# Fitting a nanobody to a SpoU methylase

How do you grip a surface that is oily in one spot and polar right next door? This site on a SpoU rRNA methylase family enzyme from Methanococcaceae mixes leucine, isoleucine and methionine with asparagines and charged residues, across strands, helices and loops. A binder has to cover the hydrophobic parts while replacing the hydrogen bonds that polar groups would otherwise make with water.

Target sequence: MFIALHNTFSSKQLEEFTKTVFGMGIDSVIFTRATGSAAQNGVPIAQKLAIKLNKNLMFLEDIDDAVEILNPERVILVADRGIASEKIDFKSIGKRDLIIFSGNSSGFSKKELEKGNGMHILENNIGAIGEVAIFLYKMNE

Starting nanobody (VHH): QVQLVESGGGLVQAGGSLRLSCAASGSTVGDYIMGWYRQAPGKQRELVAAINPEGRTYYADSVKGRFTLSRDNAKNTVYLQMNSLKPEDTAVYYCNVLDGNAYWGQGTQVTVSS

The predicted pose of the binder on its target:
């Protein structure tokens, strides 16, 4: 499976997402449309960590670029229950699935949701760091 | 353990061309997403091109139309053909595996003079 964070502008969110995903045993993290402080300050910090740990980061312009290079079997967009009524089925997640978390509280646009399947993990939104940590924990049960 | 060796860098005038090679051992390049990164002095390391097992390619906007990534499975090697080189392409170029474990090597220096 592939893990991505879309549309973060926070350097701390980008750094902590990277640390969480690497610490949970995933060797590659994808960022799409990282902007503002995330791009200016967060990317250098995350890149230093990836080099130190012999792990990979991809900084891509948009979700379409990630789909193009990864050629995933499924694209799963983790969204709030109110937007995505389908609950994620952890047992169905395969090696070629791309799981995208939102780095923006506004979530995914309608156009972005059309690029894959919207699914929710939790009843309530706890943010991308908590969501990816719970996702990866459930994948390892 | 995958080992990757970059080569083909050098000094070239603006508008010129270079072909970089990434020779792999210990694994098959056709089974992985292979990428070329570059790092200019004082800049962060950036992904410039990638090729997946199916042969799909990705290029950063700054190199689209000028750079071409290819793979020779028989030689277990990926190539980056760099045409119409500009001074801003000056960097150390690295190859790596994007969806597996590989170590960062020393890279190959590309210097484009105006």

All structures and outcomes here come from a model, and none has been measured in the lab. Numbering is sequential along each chain, with no antibody scheme applied. A script picks the substitutions, and each trial is compared with the baseline, the best design up to that point.

## Trial 1: Leu98Ile

In the nanobody's CDR3 loop, Leu98 rests against target Met58 and hydrogen-bonds through its backbone to target Ser28. The substitution is predicted to be neutral, so the baseline stays. Ile98 keeps both interactions, as might be expected of an isomer, though framework Trp104 loses touch with target Ile51.

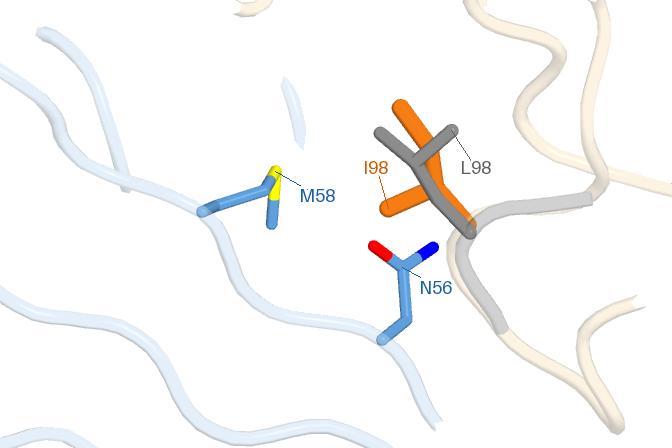
Leu98Ile beside target Asn56 and Met58, with the old side chain in gray, the new one in orange and target residues in blue. Dashes in these pictures mark polar contacts in a single prediction; some don't hold up in repeat predictions, and the text doesn't count them.

## Trial 2: Tyr58Leu

Tyr58, in CDR2, lies against target Leu60, Asp65 and Ile69. With leucine there, the design is predicted to bind about as well, and the baseline is unchanged. Leu58 retains only Ile69, which suggests that the ring's extra reach adds little.

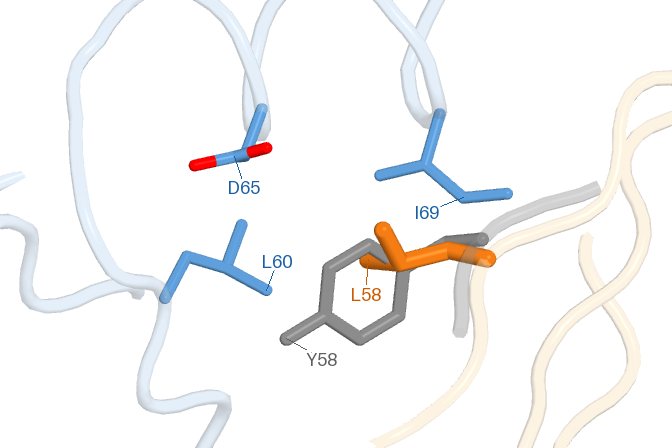
Tyr58Leu with target Leu60, Asp65 and Ile69.

## Trial 3: Tyr58Arg + Tyr103Pro

Tyr58 covers that same patch, while CDR3's Tyr103 leans on target Asn54. The pair comes out far behind in the prediction and is dropped. The model cannot place this binder reliably. Arginine may suit the partly hydrophobic patch poorly, or proline may distort the base of CDR3.

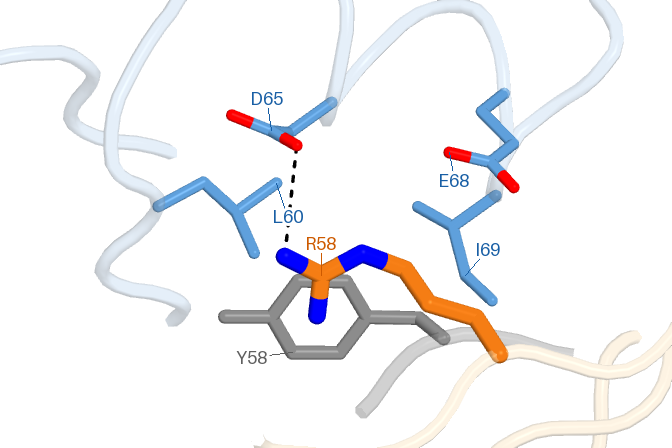
Tyr58Arg near target Leu60, Asp65, Glu68 and Ile69.

## Trial 4: Leu98Phe + Asn101Lys

Leu98 packs against target Met58, and Asn101, further along CDR3, only grazes target Asp27 and Asn54. This variant is expected to be a stronger binder and becomes the baseline.

Phe98 spreads over target Ser28, Ile30, Asn56, Met58 and Leu70, adding a backbone hydrogen bond to Asn56. Lys101 settles against target Asp27, while Trp104 leaves target Ile51. Broader burial and a positive charge beside an acid are both plausible contributors.

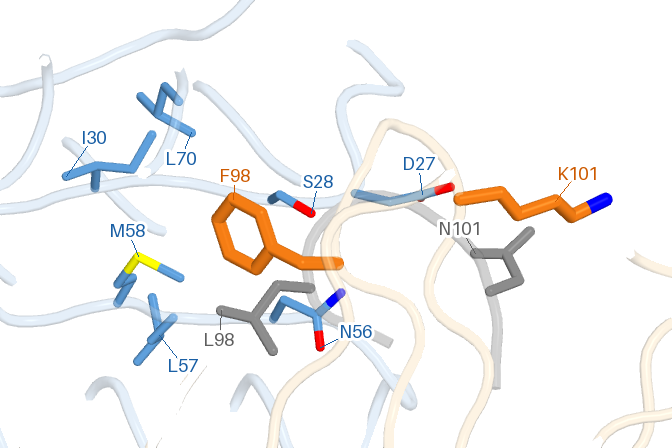
Leu98Phe + Asn101Lys among target Asp27, Ser28, Ile30, Asn56, Met58 and Leu70.

## Trial 5: Thr57Val + Phe98Ile

CDR2's Thr57 brushes target Glu68 and Ile69, and Phe98 has the broad footprint just described. The design comes out level in the prediction and is not kept. Val57 stays peripheral, Ile98 shrinks back to target Ser28 and Met58, and nanobody Asn96 loses a hydrogen bond to target Asn56. These losses carry no evident cost, so the ring alone may not account for the previous gain.

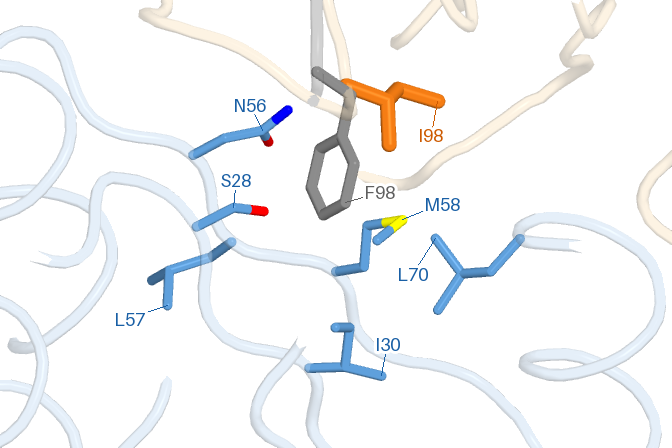
Phe98Ile with target Ser28, Ile30, Asn56, Met58 and Leu70.

## Trial 6: Gly30Ser + Tyr58Leu

Gly30, in CDR1, has no lasting contact with the target, whereas Tyr58 meets target Leu60, Asp65 and Ile69. Together the substitutions are predicted to be strongly beneficial, and both enter the baseline.

Ser30 makes no lasting contact either, and Leu58 just skims target Leu60 and Ile69. Nanobody Asp99 gains a backbone hydrogen bond to target Ser28, while framework Leu47 leaves target Met58. These contacts hardly explain so large a gain. Since Tyr58Leu alone was neutral earlier, serine may help by steadying CDR1, though the background has also changed.

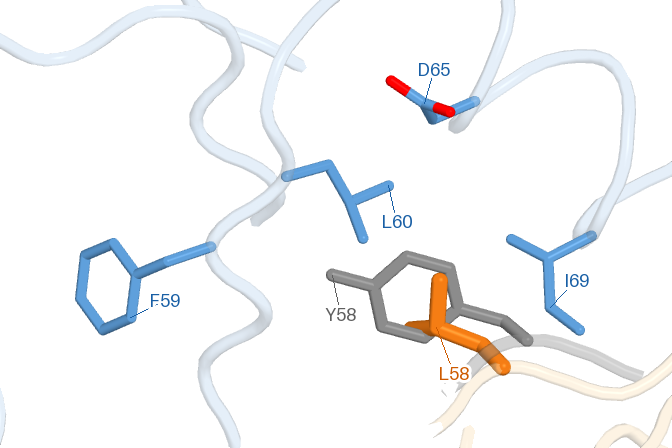
Tyr58Leu beside target Phe59, Leu60, Asp65 and Ile69.

## Trial 7: Asn52Leu + Ala102Gln

CDR2's Asn52 hydrogen-bonds to the backbone of target Glu68 and Ile69. CDR3's Ala102 touches target Lys55 and bonds through its backbone to target Asp27. By the model, the variant is much less likely to bind, and it is discarded. No dependable binding geometry emerges. Leucine cannot supply the amide's hydrogen bonds, and glutamine may crowd its neighbors.

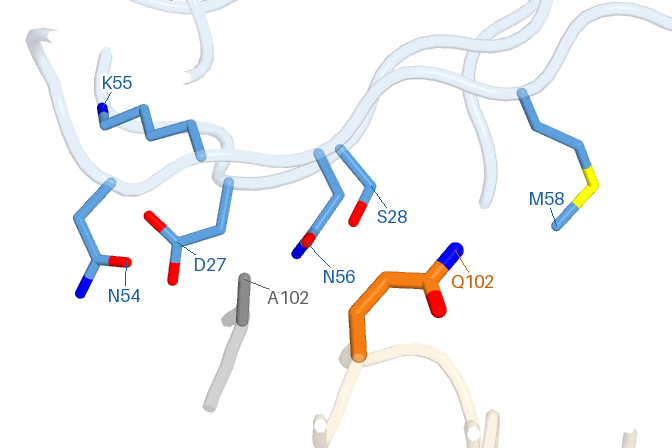
Ala102Gln near target Asp27, Ser28, Lys55 and Asn56.

## Trial 8: Ala50Leu

The methyl group of Ala50, in CDR2, sits against target Ile69. With leucine, the design is predicted to bind worse, so alanine stays.

Leu50 reaches target Met58 as well, but hydrogen bonds rearrange elsewhere. Nanobody Tyr37, Asp99 and Gly100 lose bonds to target Asn56, Ser28 and Asp27, respectively, while Phe98 and Ala102 gain backbone bonds. The extra bulk probably shifts how the nanobody sits.

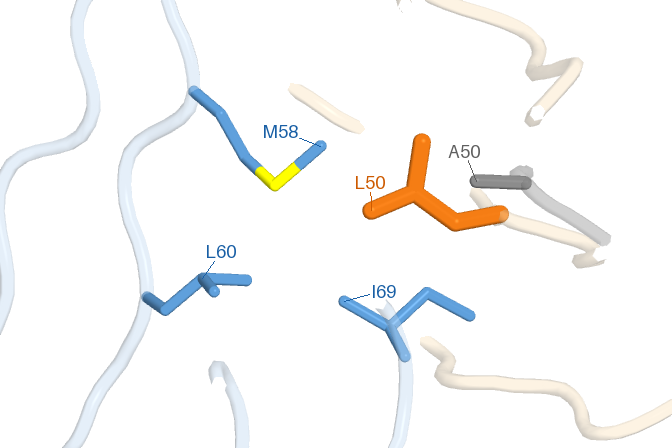
Ala50Leu with target Met58, Leu60 and Ile69.

## Trial 9: Asp99Glu + Ala102Val

These CDR3 residues use their backbones to bind target Ser28 and Asp27, respectively, and Ala102 also touches target Lys55. Predicted binding hardly changes, and the baseline holds.

Glu99 loses steady contact, while Val102 keeps its hydrogen bond and nestles against target Asp27 and Asn56. Nanobody Tyr37 and Gly100 lose their bonds to the target backbone. The added packing may offset those losses.

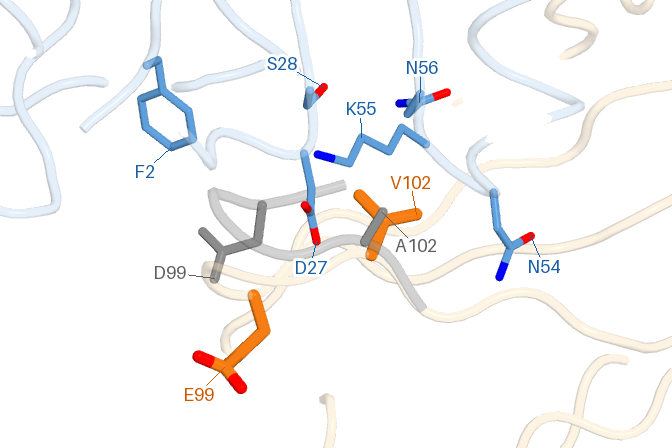
Asp99Glu + Ala102Val near target Phe2, Asp27, Ser28 and Asn56.

## Trial 10: Leu58Phe + Phe98Ile

Leu58 lightly touches target Leu60 and Ile69, and Phe98 spans the patch around target Ile30, Met58 and Leu70. The result is expected to be a much weaker binder and is set aside.

Phe58 recovers the contacts tyrosine once had, while Ile98 packs only against target Met58. Nanobody Asn52, Glu54 and Asp99 lose hydrogen bonds, despite new contacts from Leu47 and Val97. Phe98Ile was tolerated alongside Thr57Val, so the ring at 58 or the changed background may matter here.

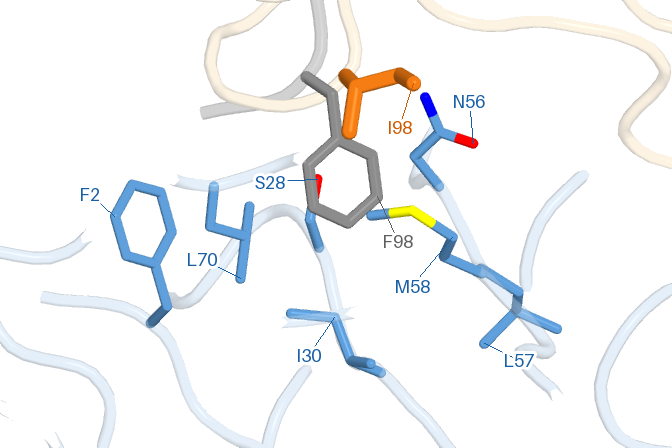
Phe98Ile among target Phe2, Ser28, Ile30, Asn56, Met58 and Leu70.

## Trial 11: Ile33Trp

Ile33, in CDR1, makes hydrophobic contact with target Ile69 and Leu70. Tryptophan is predicted to be severely deleterious and is not adopted. The model finds no convincing placement for the binder, probably because the indole is too bulky for the space isoleucine fills.

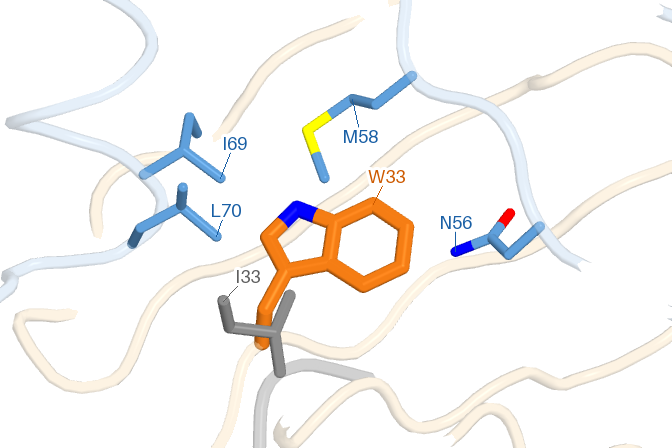
Ile33Trp with target Asn56, Met58, Ile69 and Leu70.

## Trial 12: Ile51Thr + Phe98Val

CDR2's Ile51 scarcely reaches target Ile69, while Phe98 covers its wide patch. This design is predicted to bind far worse, leaving the baseline in place.

Thr51 remains marginal, and Val98 touches only target Asn56. Nanobody Tyr37 and Asp99 lose their hydrogen bonds to target Leu57 and Ser28. Valine may leave the patch underfilled, or threonine may unsettle the nanobody's own packing.

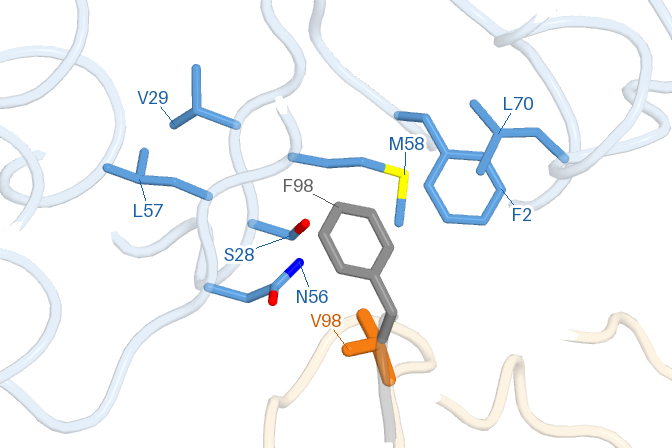
Phe98Val near target Ser28, Asn56, Met58 and Leu70.

## Trial 13: Ala50Val + Arg56His

In CDR2, Ala50 touches target Ile69 and Arg56 forms a salt bridge with target Glu68. The combination is predicted to be neutral and is not carried forward.

Val50 still meets Ile69, without extending to target Met58 as leucine did. His56 stays against Glu68 but loses the salt bridge, and nanobody Glu54 now packs against target Asn71. Valine apparently fits, and the charge pair seems dispensable in this combination.

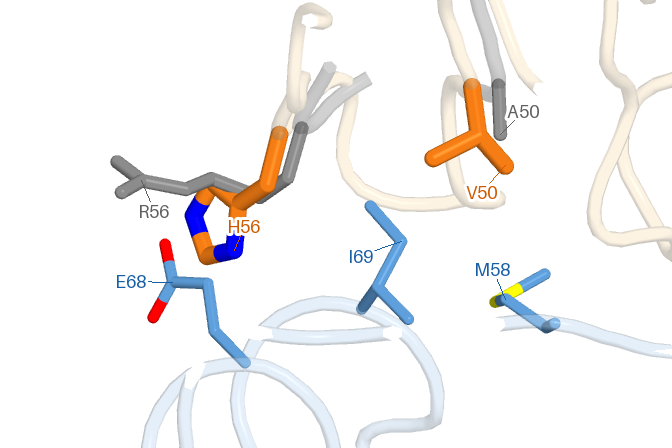
Ala50Val + Arg56His with target Met58, Glu68 and Ile69.

## Trial 14: Gly100Glu

Gly100, in CDR3, shares a backbone-to-backbone hydrogen bond with target Asp27. Glutamate comes out far ahead in the prediction, giving a new baseline.

Glu100 preserves that bond, packs against target Ile26 and hydrogen-bonds to the backbone of target Met1. Framework Leu47 also returns to target Met58. The likely advantage is reach: a nonpolar stem with a polar tip engages surface that glycine cannot.

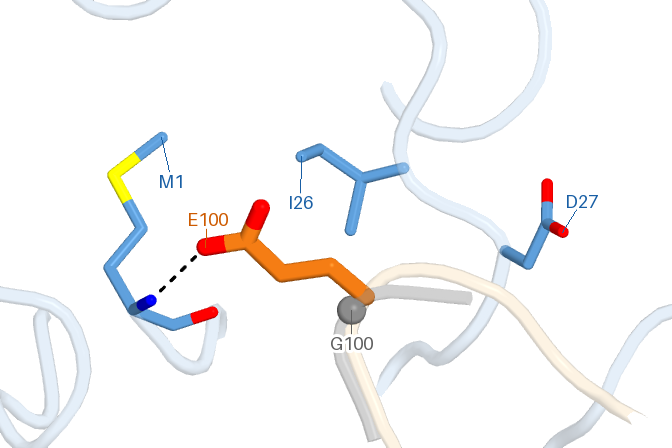
Gly100Glu beside target Met1, Ile26 and Asp27.

## Trial 15: Val97Gln + Ala102Asn

Within CDR3, Val97 grazes target Asn56, and Ala102 bonds through its backbone to target Asp27. By the model, this pair is far less likely to bind, so neither substitution is kept.

Gln97 has no steady contact, and Asn102 trades Asp27 for hydrogen bonds to target Ser28 and Asn56. Nanobody Asn96 and Trp104 gain bonds too, but Tyr37 loses target Leu57, Leu47 loses Met58 and Glu100 loses Ile26. The new polar contacts seem to come at the expense of the existing fit.

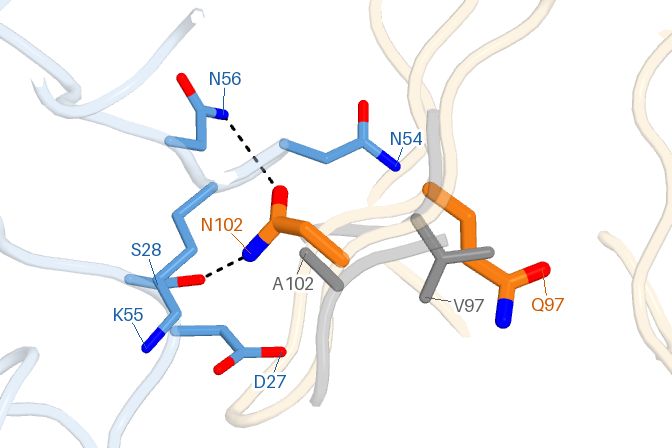
Val97Gln + Ala102Asn near target Asp27, Ser28, Lys55 and Asn56.

## Trial 16: Ile33Tyr + Leu58Ile

Ile33 rests on target Ile69 and Leu70, and Leu58 on target Leu60 and Ile69. The variant is expected to be a far weaker binder, and the baseline stands.

Tyr33 leaves Ile69, packs against target Phe2 and Leu70, and hydrogen-bonds to target Arg96 and the Leu70 backbone. Ile58 keeps only Ile69. Nanobody Glu54 gains a salt bridge to Arg96, but Tyr37, Leu47 and Asn52 each lose an interaction. As with tryptophan, a large ring at 33 may displace the binder, although Ile58 could share the blame.

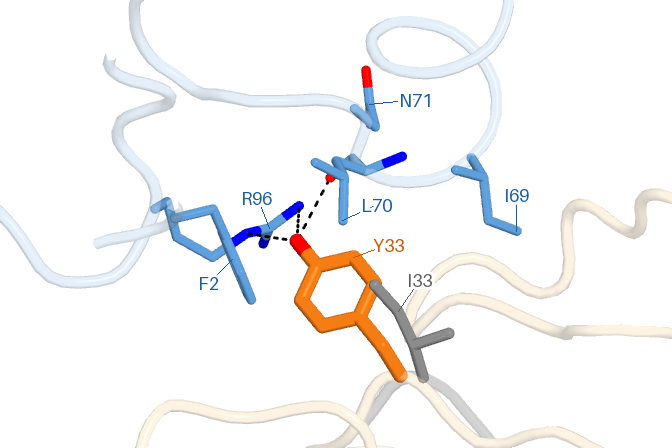
Ile33Tyr among target Phe2, Ile69, Leu70, Asn71 and Arg96.

## The resulting design

The best design, from trial 14, carries Gly30Ser + Tyr58Leu + Leu98Phe + Gly100Glu + Asn101Lys. It is predicted to bind far better than the starting nanobody, with a confidently modelled interface.

Final sequence: QVQLVESGGGLVQAGGSLRLSCAASGSTVSDYIMGWYRQAPGKQRELVAAINPEGRTLYADSVKGRFTLSRDNAKNTVYLQMNSLKPEDTAVYYCNVFDEKAYWGQGTQVTVSS

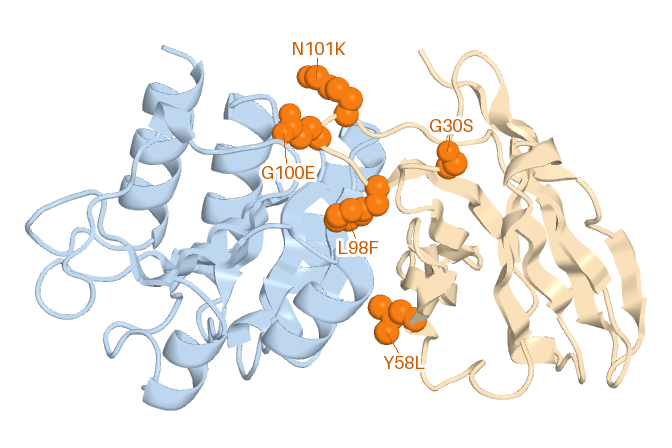
The final complex, with the target in pale blue, the binder in pale orange and side chains that differ from the start as orange spheres.

## What this target wants

The predictions favor compact aliphatic side chains around target Ile69: isoleucine at nanobody position 33, alanine or perhaps valine at 50, and leucine at 58. Phe98 covers the neighboring patch around target Ile30, Met58 and Leu70, though isoleucine is tolerated there in some backgrounds. Ser30 accompanies a large predicted gain without a steady contact of its own.

Around this hydrophobic center, the model favors hydrogen bonds involving backbone atoms. Nanobody Tyr37 binds the backbone of target Leu57, Asn52 that of Glu68 and Ile69, and CDR3 residues 99 to 102 run along the target from Gly25 to Ser28. Glutamate at 100, long enough to reach target Met1 and Ile26, is the clearest individually beneficial substitution in the predictions.

The model disfavors large aromatics at 33 and leucine at 50. Replacing Asn52 with leucine, shrinking 98 to valine, and putting arginine or phenylalanine at 58, amides at 97 or 102, or proline at 103 also look risky, though each is seen only with a second substitution. New contacts tend to pay off in these predictions when the surrounding hydrogen bonds survive.